Point mutations in a minibinder against cofilin

The target is cofilin from Dikarya: MLICVLSLLSVASGVPVNPDCITTSQEGFKNKNKGSGPRLKYIIFTVNNTKTEIVVEKTSTDSTYENFLNDLPENEPRWALYDFEYDLGDAGKRSKIVFIAWSPDSATGRQKMLFSSSKAALRDSLKGIINADIQATDLDEVSEAALLQKLPRT

The starting design is a 77-residue minibinder: SLYRRSILLFRSLSPAEAIRLFEERVEGYRRRGEMEAGMYLYLAFFVAQEGNPEAIRVADRYDAPFYRYSQRAQRAQ

In silico complex, binder last:
């Protein structure tokens, strides 16, 4: 009898995305001149304490990249959206909203499994916002230099 | 979702019943090669039984195979 109940659970499998993740990202990264609150530089997402939803952990307007890196826990996974601005010299300036999947080596295997399996649901819900997708296991992989190396030059 | 519904189901059962159901189902998923479903069931069981040492011991047997699966699936993306 209990076996039949679990077989009916196949409709949607992953950790749900709280709608606030979507609305915060859409509102926070909209183009200037909308006449409302400050444009965000980055958003950090996590799984809530009961491990039932993906939620916004933090938003920031701070453009100092090192402060963003300091918000990534050394031993826990996170996701982030970062509005990364870079200069191609004569080709001009670029701005790309980068989706970062932070999965540090010192995180537990269960945390890594939960976050890696949930990435698709979050990324798909933010698809219209994301310009680039970065996976990182240490700070060297998300340094400013690393992002410049990975981002489009056109 | 399978993940969230499984958490609720495991919390509704006695610990002994939750462990028996988990073991039966996770081995079924693994035997059939349904590794993604098995992994979500495993994670849900661990979350639902977090404070129960016996359940934790049972869940520990599945860490390595599901971790290896998750790493392979991530690289394929």

All structures and outcomes here are computed predictions, and none has been measured in the lab.

1. Swapping in aspartate in place of the binder's Tyr42 is predicted to leave a much weaker binder. In the starting design, our template, this helix 3 tyrosine hydrogen-bonds to target Arg110 and lies against both Arg110 and Met113. With aspartate, the binder has no reliable predicted placement. A negative charge near arginine sounds attractive, but it apparently cannot replace the ring's reach and surface.

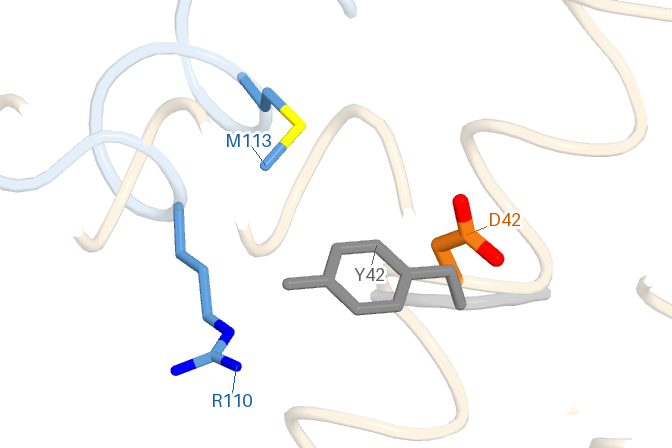
Aspartate (orange) in place of Tyr42 (gray), overlaid on the template's pose, with target Arg110 and Met113 in blue. The close-ups each come from a single predicted structure, whose polar contacts are dashed; the text goes by what most predictions agree on, which may be fewer bonds.

2. With isoleucine in place of the binder's Leu2, the complex is likely about as tight as the template's. This helix 1 position keeps touching target Ser13 but loses its backbone hydrogen bond to Ala12, which suggests that bond contributes little. The template keeps leucine.

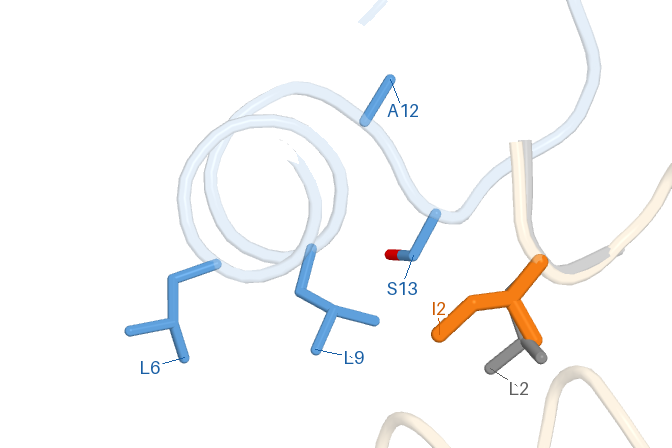
Isoleucine in place of Leu2, with target Leu6, Leu9, Ala12 and Ser13.

3. With glutamine in place of the binder's Tyr40, predicted affinity rises sharply over the template's. The tyrosine, on helix 3, rests against target Ser13, Gly14 and Ser117 and hydrogen-bonds to the Ser117 backbone. Glutamine instead touches target Ala12 and bonds to the backbone of Ala12 and Gly14. A slim, flexible amide probably suits this loop's exposed backbone better than a bulky ring. The gain comes even though binder Leu2 loses contact with target Ser13, and binder Tyr3 loses its backbone bond to Ser13 and its packing against target Lys51. This variant becomes the template.

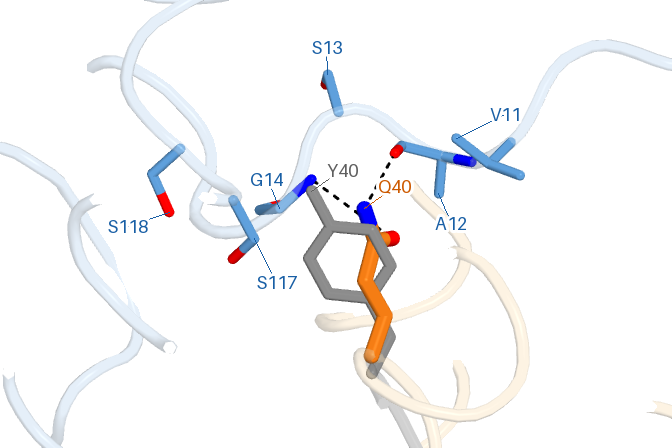
Glutamine in place of Tyr40, with target Val11 through Gly14, Ser117 and Ser118.

4. Putting asparagine in place of the binder's Phe46 is expected to leave an about equally good binder. Both side chains sit against target Arg110 from helix 3, so that contact does not seem to need an aromatic ring. The mutation is not carried forward.

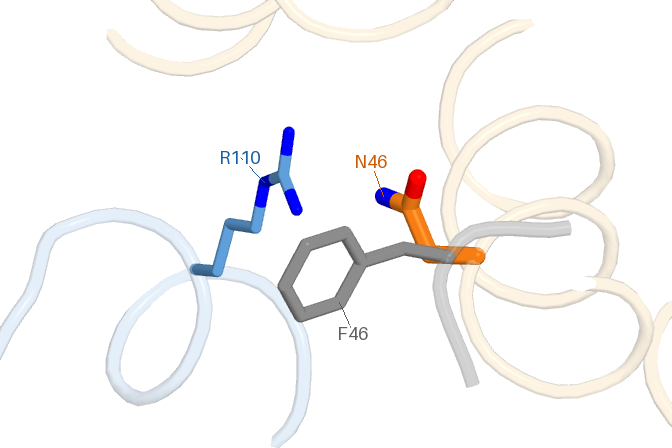
Asparagine in place of Phe46, with target Arg110.

5. The complex with leucine in place of the binder's Tyr42 is likely looser than the template's. The hydrogen bond to target Arg110 disappears, and the contact with Met113 becomes marginal. Leucine is hydrophobic but shorter and has no hydroxyl, so it presumably does neither of tyrosine's jobs well. Tyrosine stays.

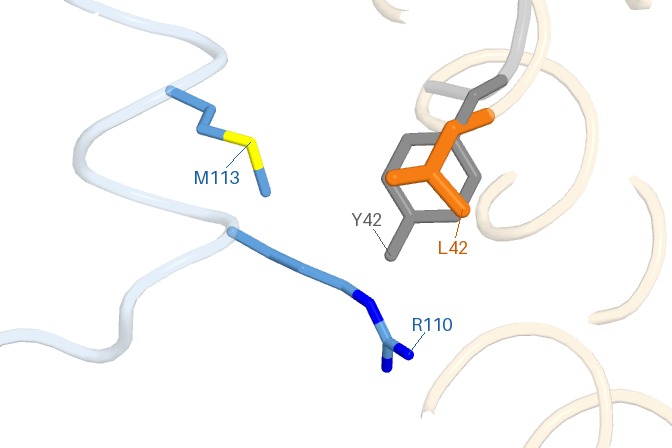
Leucine in place of Tyr42, with target Arg110 and Met113.

6. With methionine in place of the binder's Glu36, computed affinity falls below the template's. The glutamate on helix 3 only grazes target Ser117, whereas methionine settles against it, and binder Gln40 gains a hydrogen bond to that serine's backbone. These added contacts do not explain the decline, and the mutation is dropped.

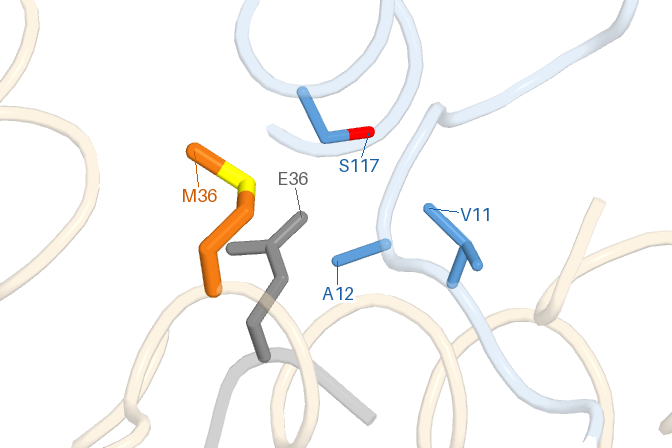
Methionine in place of Glu36, with target Val11, Ala12 and Ser117.

7. Swapping in glutamine in place of the binder's Asp63 is predicted to leave binding about as strong. The salt bridge from helix 4 to target Arg110 becomes a hydrogen bond, and binder Tyr42 loses its own bond to that arginine. The charge at position 63 appears dispensable. The template is unchanged.

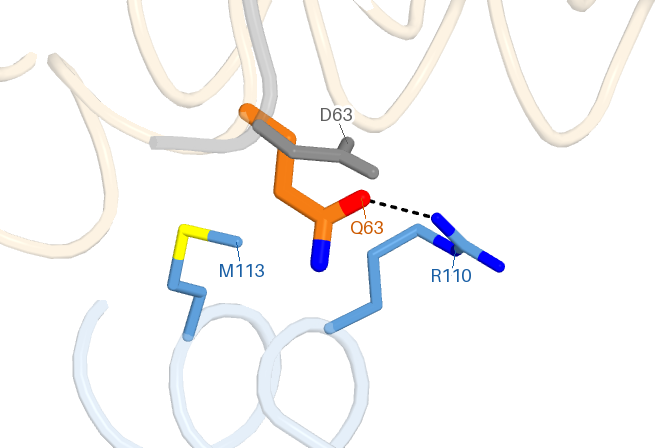
Glutamine in place of Asp63, with target Arg110 and Met113.

8. The complex bearing lysine in place of the binder's Asp63 is likely about as tight as the template's. A positive charge now sits near target Arg110 where the salt bridge was, while binder Tyr42 gains packing against the arginine. That packing may offset the repulsion, or solvent may screen the charges. Aspartate is retained.

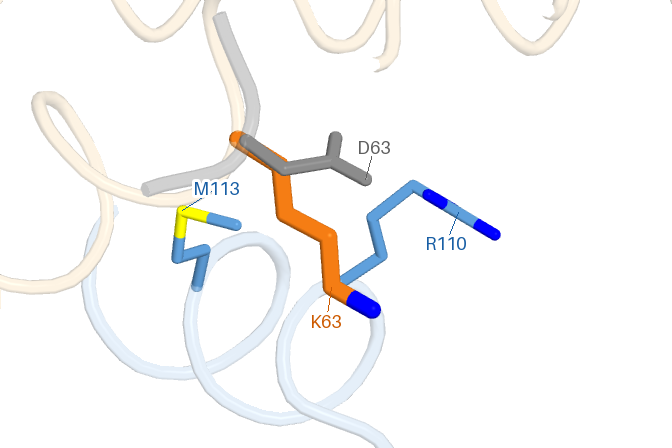
Lysine in place of Asp63, with target Arg110 and Met113.

9. With glycine in place of the binder's Tyr42, predicted affinity drops far below the template's. No side chain remains to bond with target Arg110 or cover Met113, and the binder can no longer be placed with confidence. Glycine may also destabilize helix 3, but the losses with aspartate and leucine point to the missing tyrosine as the common cause. The template keeps it.

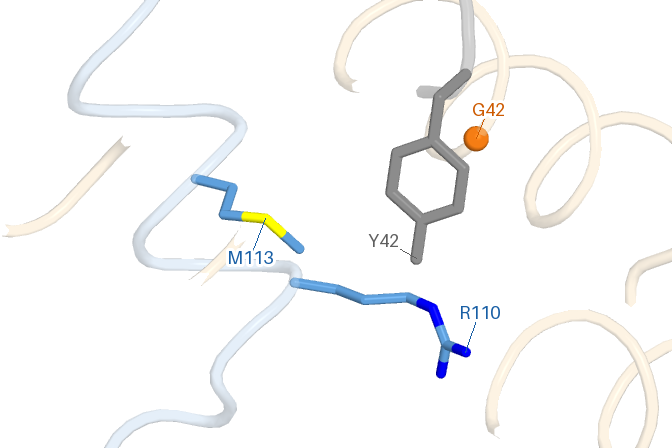
Glycine in place of Tyr42, overlaid on the template's pose, with target Arg110 and Met113.

10. Introducing glutamine in place of the binder's Ser70 is expected to give a weaker binder. The serine on helix 4 just brushes target Met113 and Ser116, while glutamine makes fuller contact with both. The contacts alone don't account for the loss, though a longer polar side chain may be costly to fit beside the methionine. Serine stays.

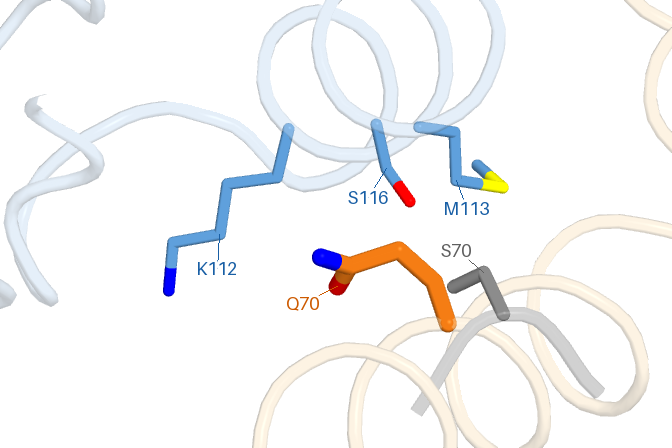
Glutamine in place of Ser70, with target Lys112, Met113 and Ser116.

11. With leucine in place of the binder's Tyr67, the complex is likely little different in strength from the template's. The helix 4 tyrosine lies across target Gly109, Lys112 and Met113, whereas leucine only skims Gly109 and Met113. Broad as it looks, the ring's contact seems to add little. The mutation is not adopted.

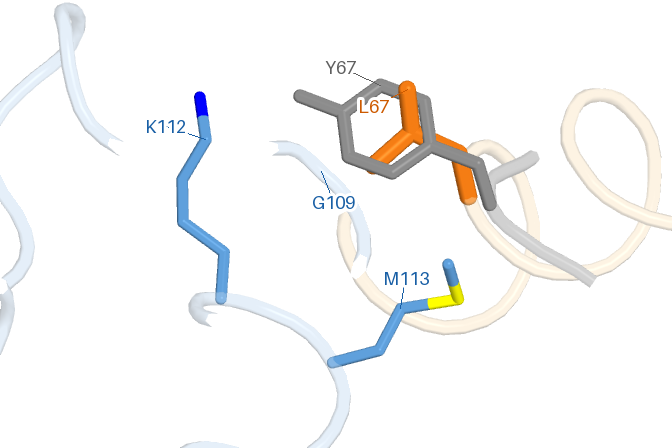
Leucine in place of Tyr67, with target Gly109, Lys112 and Met113.

12. With leucine in place of the binder's Arg4, modelled affinity increases over the template's. From helix 1, arginine touches target Pro16, and leucine touches both Pro16 and Thr52. A compact nonpolar side chain plausibly matches the proline ring and its surroundings better than a long, charged one. This variant becomes the template, carrying Gln40 and Leu4.

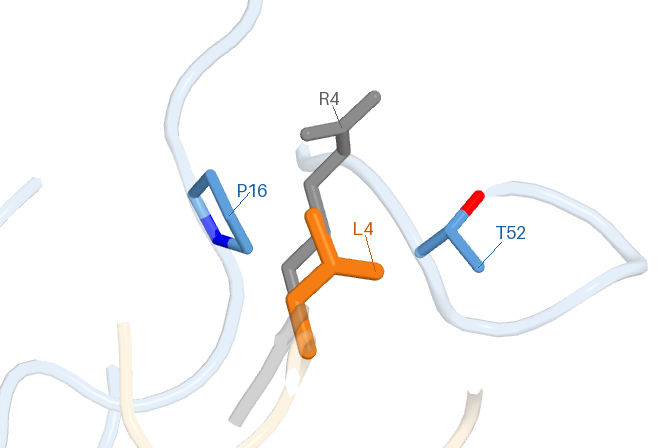
Leucine in place of Arg4, with target Pro16 and Thr52.

13. Swapping in glutamine in place of the binder's Ile56 is predicted to leave a comparable binder. The isoleucine on helix 4 has no consistent contact with the target. Glutamine hydrogen-bonds to target Arg110, and binder Glu36 gains a bond to target Ser13. These bonds may only repay the cost of taking polar groups out of water. The template keeps isoleucine.

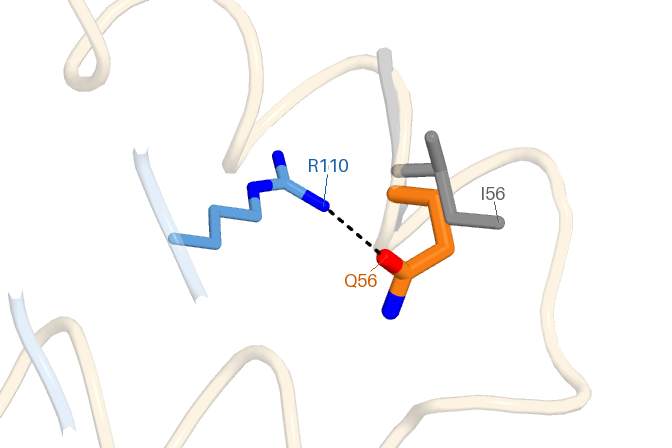
Glutamine in place of Ile56, with target Arg110.

14. The complex with arginine in place of the binder's Met39 is likely far looser than the template's. Methionine, on helix 3, nestles against target Met113, while arginine contacts target Ser117 instead. Binder Tyr67 also loses a hydrogen bond to target Lys112, and binder Arg11 gains one to the backbone of target Thr50. The probable cause is trading a hydrophobic contact for a charge beside a nonpolar patch. Methionine stays.

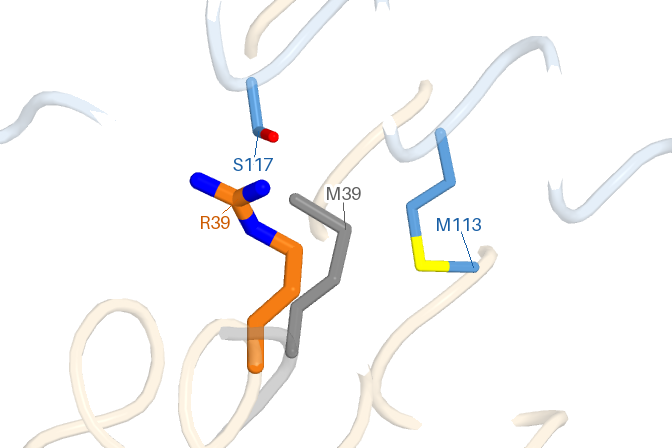
Arginine in place of Met39, with target Met113 and Ser117.

15. With proline in place of the binder's Leu4, predicted affinity is roughly maintained. Proline, often tolerated in a helix's first turn, keeps the contact with target Pro16 but loses Thr52. This suggests leucine's advantage over arginine owes more to being compact and nonpolar than to reaching Thr52. Leucine remains in the template.

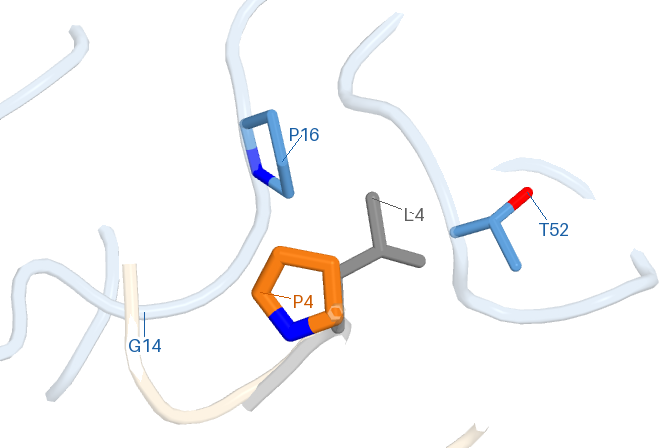
Proline in place of Leu4, with target Gly14, Pro16 and Thr52.

16. Putting alanine in place of the binder's Phe46 is expected to make a stronger binder. Alanine still meets target Arg110 from helix 3. Elsewhere, binder Glu36 gains a hydrogen bond to target Ser13, and binder Gln74 comes against target Ser116. A small, helix-friendly residue may let the surfaces settle together, which would also fit the lack of gain from asparagine, a larger residue and poorer helix former, on an earlier template. The mutation is kept.

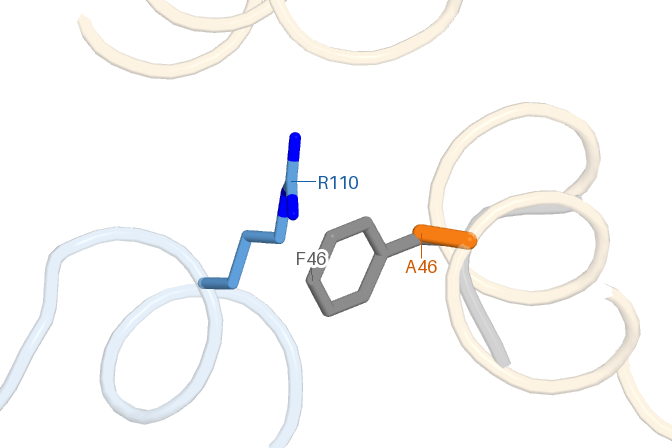
Alanine in place of Phe46, with target Arg110.

The best design combines leucine in place of Arg4, glutamine in place of Tyr40 and alanine in place of Phe46. It is predicted to bind far better than the start, and its interface is modelled with confidence.

Its sequence is: SLYLRSILLFRSLSPAEAIRLFEERVEGYRRRGEMEAGMQLYLAFAVAQEGNPEAIRVADRYDAPFYRYSQRAQRAQ

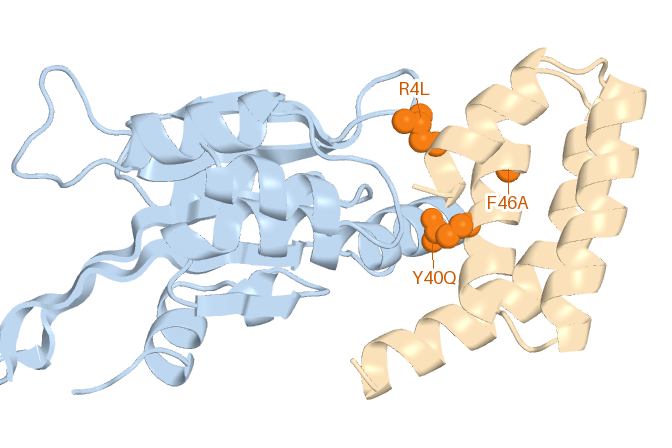
The whole final complex, with cofilin in pale blue, the binder in pale orange, and binder Leu4, Gln40 and Ala46 as orange spheres.

Against this target, the predictions favor a binder that covers the helical patch at cofilin's Arg110, Met113 and Leu114. The clearest needs are on binder helix 3: tyrosine at position 42, reaching both Arg110 and Met113, and a hydrophobic side chain such as methionine at 39. Small residues are preferred nearby, with alanine at binder position 46 and serine at 70. Along the target's loop from Ala12 to Pro16, the predictions favor glutamine at binder position 40 to hydrogen-bond with the backbone, and a compact nonpolar residue at 4. Binder Tyr3, Leu43 and Val47 add packing, and Asp60 forms a salt bridge with target Arg110, but no variant tests their importance.

The changes to avoid in the binder, by these predictions, are shortening Tyr42, putting arginine at 39, restoring tyrosine at 40, and using methionine at 36 or glutamine at 70. Positions 2, 56, 63 and 67 tolerate the mutations tried, and an extra contact or hydrogen bond does not by itself signal tighter predicted binding.